# Nanobody edits against an XRE family transcriptional regulator

The target is an XRE family transcriptional regulator from *Limnoglobus roseus*.

Target sequence: MAAEQFRVTFADKLTALRVESGLTPQQLADKTGVPLATIRRLEAGKNKRSPSWGLVVRLAAGVGVPCRVFSVCWEQEEQAGETR

Starting nanobody (the binder), numbered sequentially along the chain: QVKLQESGGGLVQPGGSLRLSCASSVPVSLLAVSGWYRQAPGKQRELVAGITINGRTYYADSVKGRFTISRDDAKNTVFLQMNSLTTEDTAVYYCNAVTLLNGEETDYWGQGTQVTVSS

Backbone model:
């Protein structure tokens, strides 16, 4: 990556992992028990708060990755002063 | 493996425009991030523009308002429209894509296409 980093958000990761798993939003909802409206809201990226850890655990299981894959995303409130 | 092939580079006068294309061996709708980097002689490679799977975009300050990144799923291609070019834009432009296969980020790079802005 370049010195200045373009950030992948939680929303971007969720969408990417879902699509790479071959799942529609409805199929992910069915697989995880997370309501479709919640998945759509999360992928839209309009939320100001991080999703609950319990929700992250369900979504991670649904797309077949360890939970830690998502945790890096919301720690990206880092200062503009980094060389990214 | 994702393979990326750039095209659209060339020689153009200051104030001119070029559109770079990056053809992908996989649907561009599957790329978590795709974008364009450039490297001028004697300089480090820098991120110029990026677009995420959800359509969120980034532009380097030096190109804001002049460059536009876009994706065309039907053509399986990522574009960089470059307007109001100056000699400072002369560089090799590389297409980049990031996948999240099994939660692991993997970067893929094209071979590069030369853009030369000269009067």
């Amino acid at each position: 990556m370049a010195a200045e980093q373009f950030r992948v958000t939680f929303a971007d990761k969720l969408t990417a992992l879902r699509v790479e798993s071959g799942l529609t939003p409805q199929q992910l909802a069915d697989k995880t028990g997370v309501p479709l409206a919640t998945i759509r809201r999360l992928e839209a990226g309009k939320n100001k708060r991080s999703p609950s850890w319990g929700l992250v655990v369900r979504l991670a299981a649904g797309v077949g990755v360890p939970c830690r894959v998502f945790s890096v995303c919301w720690e990206q409130e880092e200062q503009a002063g980094e060389t990214r | 493996q994702v393979k990326l092939q750039e095209s659209g580079g060339g020689l153009v006068q200051p104030g001119g425009s070029l559109r770079l294309s990056c053809a992908s061996s996989v649907p561009v709708s599957l790329l978590a991030v795709s974008g364009w980097y450039r490297q001028a002689p004697g300089k480090q490679r820098e991120l110029v523009a990026g677009i995420t799977i959800n359509g969120r975009t980034y532009y380097a300050d030096s190109v804001k308002g002049r460059f536009t990144i876009s994706r065309d799923d039907a053509k399986n291609t990522v574009f960089l429209q470059m307007n109001s070019l100056t000699t400072e834009d002369t560089a090799v432009y590389y297409c980049n894509a990031v996948t999240l296969l099994n939660g692991e980020e993997t970067d893929y790079w094209g071979q590069g296409t030369q853009v030369t802005v000269s009067s």

All structures here are models, and each change in binding reflects how a structure prediction model scored that variant's interface, not a laboratory measurement.

## Step 1: Ser29 to Asp and Leu100 to Asp

The baseline, meaning the best design so far, was the starting nanobody. Changing Ser29 in CDR1 and Leu100 in CDR3 to Asp together gave a large predicted loss, so the baseline stayed as it was. Leu100 had rested against the target's Lys13 and Leu17, with its backbone hydrogen-bonded to Glu20, while Ser29 made only marginal contact with Val19. The double variant had no reliable modelled pose, so its new contacts can't be read. A likely reason is that a charged Asp is a poor replacement for Leu beside Leu17, though the two edits weren't separated.

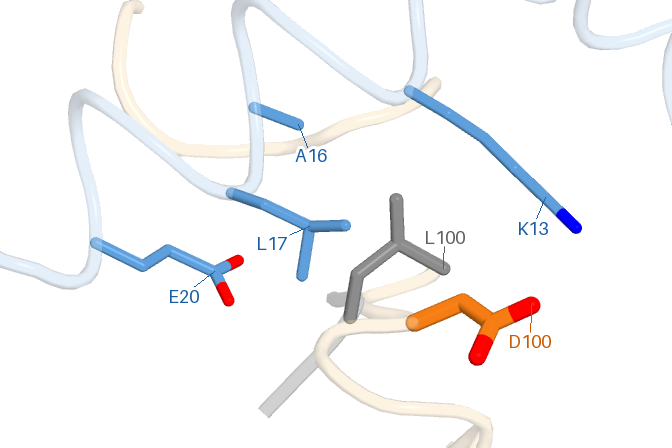
Leu100 to Asp, with the variant laid onto the earlier design's pose: old side chain gray, new one orange, and target residues Lys13, Ala16, Leu17 and Glu20 blue. In every panel, a dashed line is a polar contact in that particular model; the text counts only contacts that most of the models share.

## Step 2: Tyr58 to His

With Tyr58 in CDR2 changed to His, predicted binding was essentially unchanged, and the baseline kept Tyr58. Tyr58 had sat against the target's Phe6, and His58 did the same. Both side chains are aromatic, which may be why the smaller ring served about as well here.

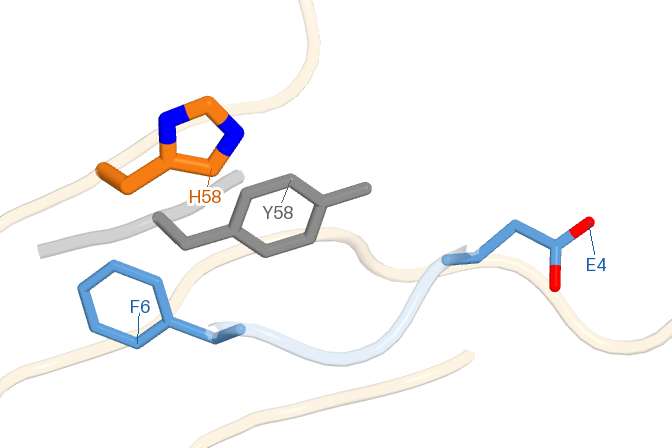
Tyr58 to His, shown with target residues Glu4 and Phe6.

## Step 3: Leu100 to Met and Leu101 to Phe

This pair of CDR3 edits brought a predicted gain, and both were carried forward. Leu100 had touched the target's Lys13 and Leu17; Met100 kept those contacts and added Ala16. Leu101 had contributed only a backbone hydrogen bond to Glu20, whereas the Phe101 side chain now lay against that residue. Nearby, the binder's Val98 and Glu105 gained contact with Val8.

There were costs too: the backbone hydrogen bonds from 100 and 101 to Glu20 were gone, as were those from the Thr52 and Asn54 side chains to Asp12. The added side-chain contact probably outweighed them, but the model doesn't show which edit mattered more.

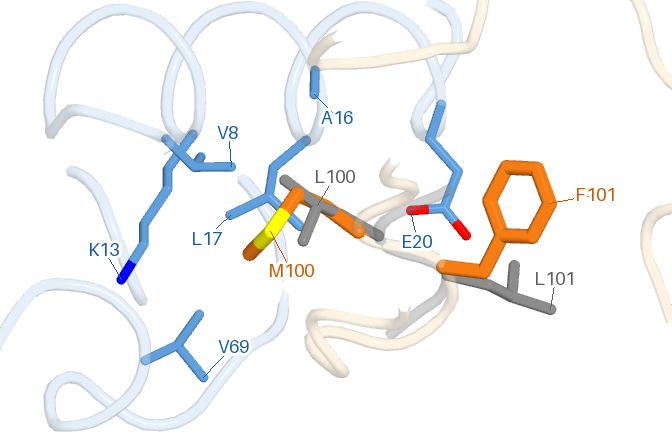
Leu100 to Met and Leu101 to Phe, shown with target residues Val8, Lys13, Ala16, Leu17, Glu20 and Val69.

## Step 4: Tyr58 to Ile and Met100 to Phe

Predicted affinity fell with these two edits, so Tyr58 and Met100 stayed. In the baseline, Tyr58 touched the target's Gln5 and Phe6; Ile58 held no steady contact. Phe100 kept Lys13 and Leu17, exchanged Ala16 for Val8, and regained a backbone hydrogen bond to Glu20. Hydrogen bonds from Thr52 and Asn54 to Asp12 returned as well, yet the total was still worse. The lost contact at 58 may have contributed, but the pair can't be split.

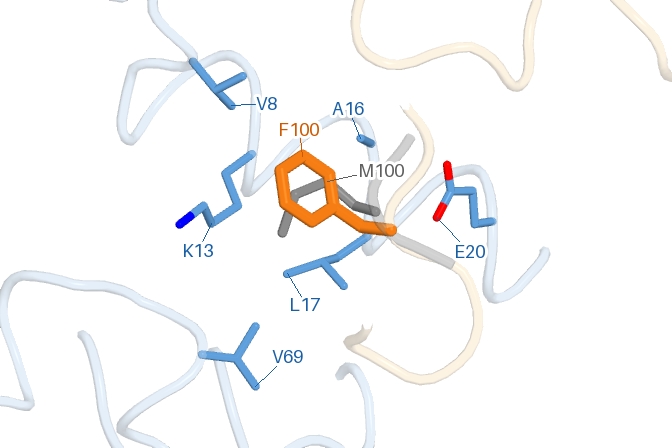
Met100 to Phe, shown with target residues Val8, Lys13, Ala16, Leu17, Glu20 and Val69.

## Step 5: Val33 to Ile

Made alone, this CDR1 edit improved predicted binding, and Ile33 joined the baseline. Val33 had been in contact with the target's Phe6 and Val8. Ile33 kept both and also reached Arg7. Ile is slightly larger than Val and equally nonpolar, so the likely benefit is a little more contact with the same patch.

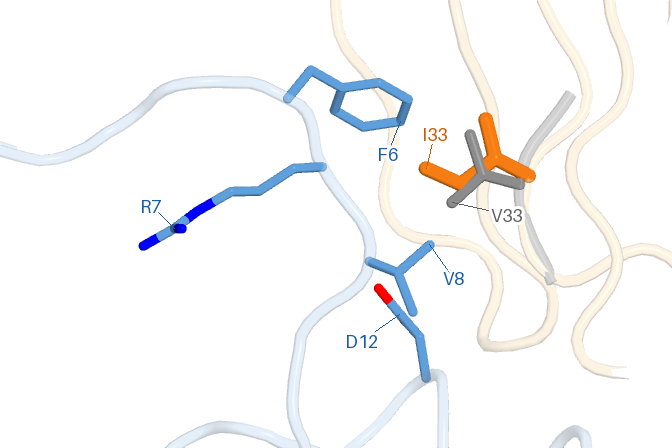
Val33 to Ile, shown with target residues Phe6, Arg7, Val8 and Asp12.

## Step 6: Asn54 to Lys

The modelled interaction got weaker when Asn54 in CDR2 became Lys, and Asn54 was kept. Its side chain had hydrogen-bonded to the target backbone at Ala11 and Glu43 and to Thr15, while also resting against Thr15. Lys54 touched Thr15 and Glu43 but made none of those hydrogen bonds. Elsewhere, the binder's Glu105 formed a salt bridge with Lys13, which evidently didn't compensate. The lost hydrogen bonds are the probable reason.

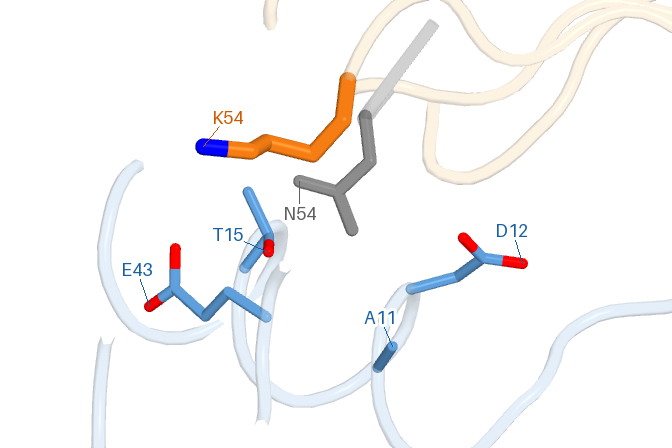
Asn54 to Lys, shown with target residues Ala11, Asp12, Thr15 and Glu43.

## Step 7: Leu30 to Phe

Swapping Leu30 in CDR1 for Phe left predicted binding about the same, so the baseline did not move. Leu30 had rested against the target's Val19, and Phe30 did likewise. Both are nonpolar, and the extra size of the ring brought no new contact.

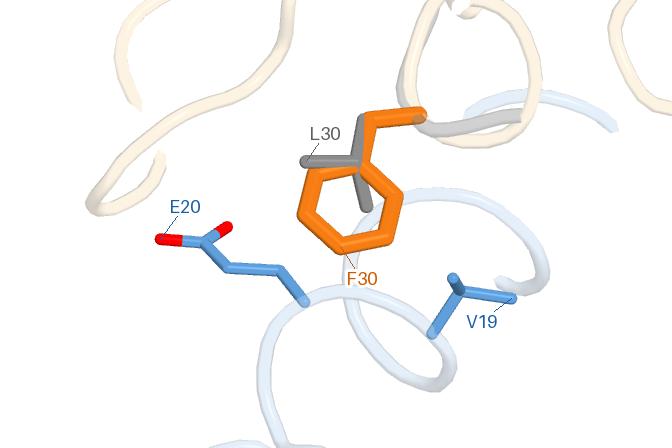
Leu30 to Phe, shown with target residues Val19 and Glu20.

## Step 8: Asn102 to Ile and Gly103 to Ala

These neighboring CDR3 edits together reduced predicted binding, and neither was kept. The backbone of Asn102 had hydrogen-bonded to the target's Glu20; with Ile102 that bond was gone and only slight contact remained. Gly103 had lightly brushed Leu17, Val65 and Val69, while Ala103 sat more firmly against the two valines. More nonpolar contact therefore came with a worse result. Losing the backbone hydrogen bond may be part of the explanation, though the model can't assign the loss to either edit.

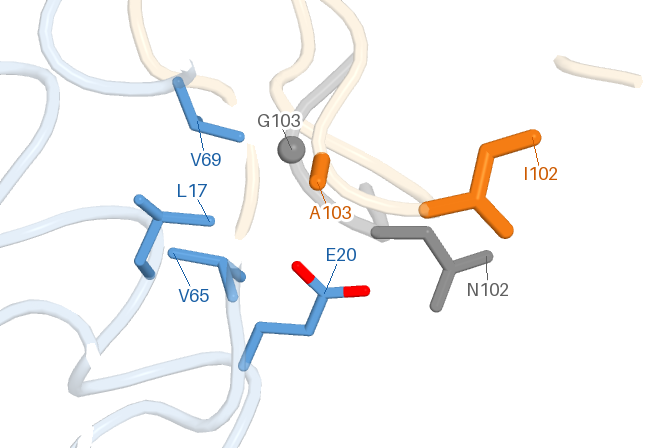
Asn102 to Ile and Gly103 to Ala, shown with target residues Leu17, Glu20, Val65 and Val69.

## Step 9: Gly50 to Asn and Phe101 to Tyr

This combination produced a large predicted loss, and the baseline retained Gly50 and Phe101. Gly50, in CDR2, had only grazed the target's Phe6; Asn50 pressed against it. Tyr101 kept Phe101's contact with Glu20. Meanwhile Leu47 lost contact with Phe6, and Val98 and Glu105 lost contact with Val8, although Asn54 gained a hydrogen bond to Asp12. Putting a side chain where Gly had none may have disturbed the surroundings, but Tyr101 can't be ruled out as a cause.

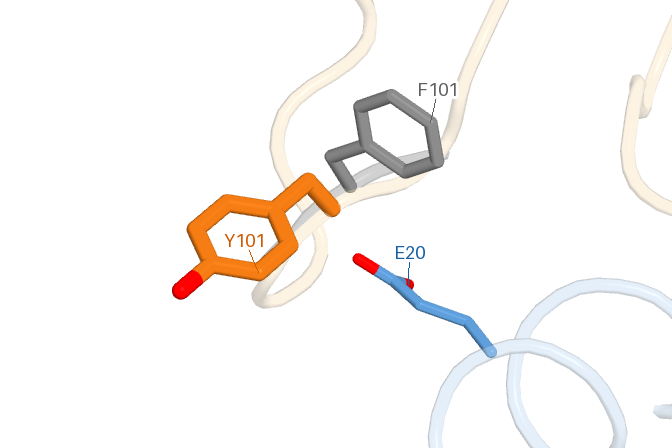
Phe101 to Tyr, shown with target residue Glu20.

## Step 10: Tyr58 to Leu and Phe101 to Lys

Predicted affinity dropped again with this pair, and both original residues stayed. Leu58 still touched the target's Phe6, as Tyr58 had. Lys101 made much less contact with Glu20 than Phe101 had, and no salt bridge appeared despite the opposite charges. Other contacts went too: Ile33 with Arg7, Val98 with Val8, and the backbone hydrogen bond from Asn102 to Glu20. Asn54 gained a hydrogen bond to Asp12. The weakened contact at 101 is a plausible contributor, not a proven one.

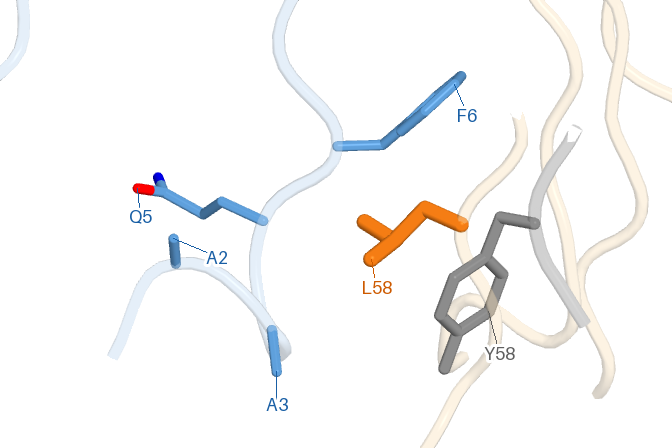
Tyr58 to Leu, shown with target residues Ala2, Ala3, Gln5 and Phe6.

## Step 11: Gly103 to Val

On its own, Val at position 103 gave a predicted loss, and Gly103 remained. The Gly had been in light contact with the target's Leu17, Val65 and Val69. Val103 rested against Val65, but the neighboring Asn102 lost its backbone hydrogen bond to Glu20. The bulkier residue probably fitted this tight stretch of CDR3 less well, even though its nonpolar side chain suited Val65.

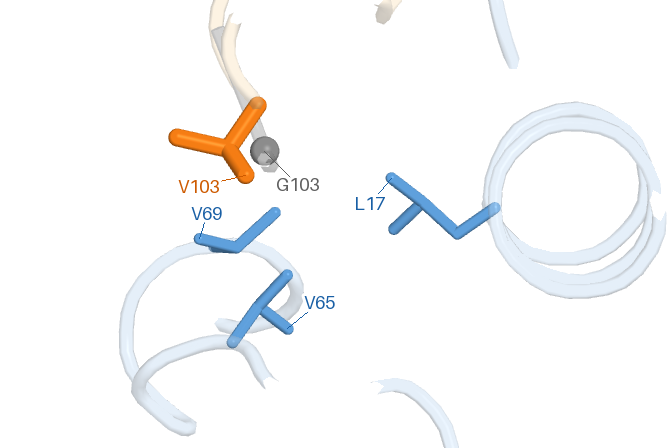
Gly103 to Val, shown with target residues Leu17, Val65 and Val69.

## Step 12: Asn54 to Ala

Cutting Asn54 back to Ala weakened the modelled interaction, so Asn54 was retained. Ala54 had no steady contact with the target, and the hydrogen bonds to Thr15 and to the backbone of Ala11 and Glu43 disappeared. Ile53 next door gained contact with Val19. Ala has no polar side-chain group to replace those bonds, the likeliest reason for the loss.

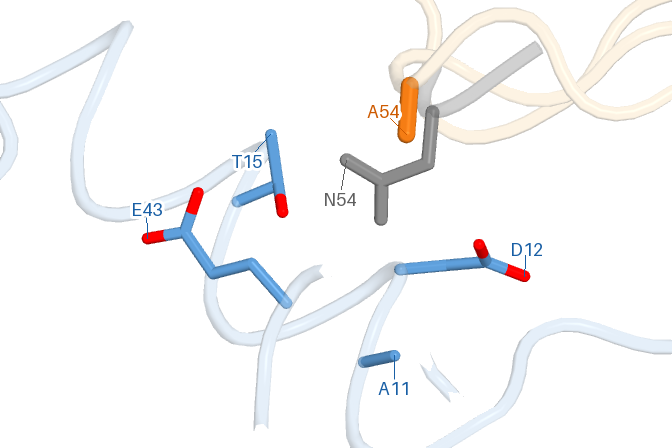
Asn54 to Ala, shown with target residues Ala11, Asp12, Thr15 and Glu43.

## Step 13: Asn54 to Tyr

Tyr at the same position caused a large predicted loss, and the baseline again kept Asn54. Tyr54 lay against the target's Glu43 and Ala44, but the hydrogen bonds made by Asn54 were absent, and Ile33 lost its contact with Arg7. Tyr can form hydrogen bonds, but it is much larger than Asn, so size probably added to the cost of the missing bonds.

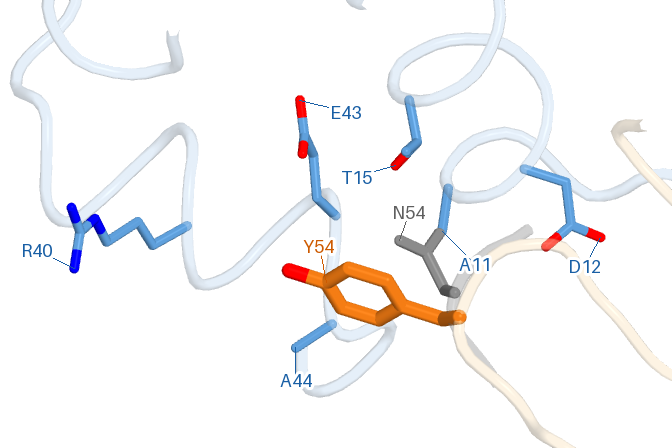
Asn54 to Tyr, shown with target residues Ala11, Asp12, Thr15, Arg40, Glu43 and Ala44.

## Step 14: Thr52 to Ser and Asn102 to Gly

Together, these edits in CDR2 and CDR3 gave a predicted gain, and both entered the baseline. Thr52 by this point touched the target's Phe6 and Asp12 and hydrogen-bonded to Asp12; Ser52 kept only the hydrogen bond. Gly102 preserved the backbone hydrogen bond to Glu20.

The new contacts lay elsewhere. Ala32 met Val8, and the side chains of Tyr37 and Asp107 hydrogen-bonded to the target backbone at Ala3 and Met1. Leu47 lost Phe6. The smaller residues may have let the interface settle differently, but which edit was responsible is unknown.

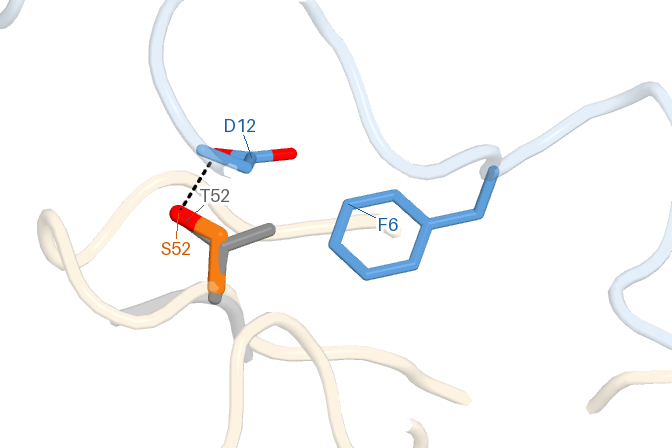
Thr52 to Ser, shown with target residues Phe6 and Asp12.

## Step 15: Tyr58 to Glu

Predicted binding was about the same with Glu at position 58, and Tyr58 stayed in the baseline. Glu58 kept contact with the target's Phe6 but not Gln5. Around it, Leu47 and Ser52 gained contact with Phe6, and Tyr37's hydrogen bond moved from the backbone of Ala3 to that of Phe6. Asp107 lost its bond to Met1. These gains and losses appear to have roughly cancelled.

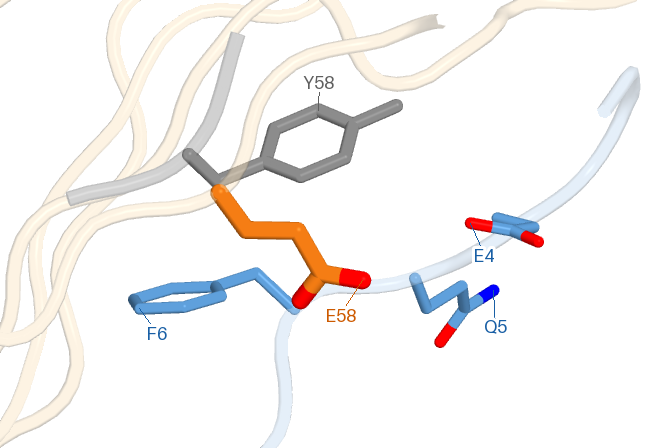
Tyr58 to Glu, shown with target residues Glu4, Gln5 and Phe6.

## Step 16: Leu30 to Arg and Tyr58 to Glu

No real change in predicted affinity followed from this pair, and neither edit was adopted. Arg30 exchanged Leu30's contact with the target's Val19 for a salt bridge with Glu20, a natural match of opposite charges. Glu58 again touched Phe6 but not Gln5, and Leu47 gained contact with both. Against that, the backbone hydrogen bond from Gly102 to Glu20 and the bond from Asp107 to Met1 were lost. The new salt bridge may have been offset by those losses.

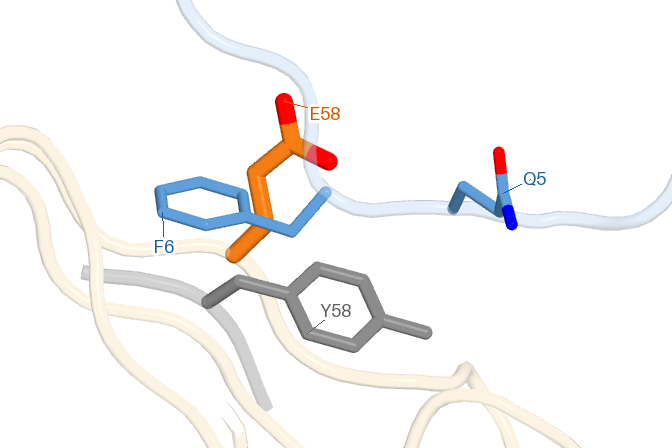
Tyr58 to Glu, shown with target residues Gln5 and Phe6.

## The overall best design

The best design was the one set at step 14. It carries Val33 to Ile, Thr52 to Ser, Leu100 to Met, Leu101 to Phe and Asn102 to Gly, with a large predicted gain over the starting nanobody.

Final sequence: QVKLQESGGGLVQPGGSLRLSCASSVPVSLLAISGWYRQAPGKQRELVAGISINGRTYYADSVKGRFTISRDDAKNTVFLQMNSLTTEDTAVYYCNAVTMFGGEETDYWGQGTQVTVSS

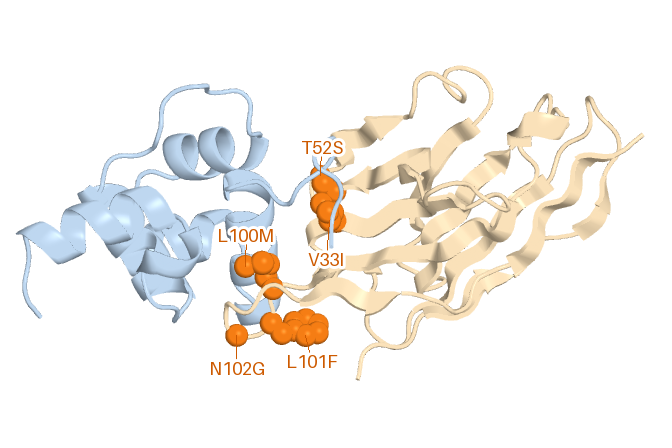
The whole final complex, with the target pale blue, the binder pale orange, and the side chains that differ from the start shown as orange spheres.

## What this target wants from a binder

The clearest lesson is at position 54. The predictions favor Asn, a small polar side chain that hydrogen-bonds to Thr15 and to the target backbone at Ala11 and Glu43. Lys, Ala and Tyr each lost when tried alone, so touching the surface there isn't enough. Position 33 favors a nonpolar side chain against Phe6 and Val8, with Ile predicted better than Val.

In CDR3, Met100 and Phe101 form a favored pair against Lys13, Ala16, Leu17 and Glu20. Asp at 100, and Tyr or Lys at 101, appeared only in losing combinations, so avoiding them is sensible but not proven. Gly is favored at 103: Val lost alone, and Ala lost alongside Ile102. Gly102 and Ser52 gained together, so their separate worth is open.

Positions 30 and 58 look more forgiving. Leu and Phe scored alike at 30, and Tyr, His and Glu did at 58; Ile and Leu at 58 were seen only in losing pairs. Arg56, which pairs with Asp12 in a salt bridge, was never varied, so its importance is untested. Overall, the predictions favor nonpolar contact around Phe6, Val8 and Leu17, a precise polar anchor at 54, and no added bulk at 103.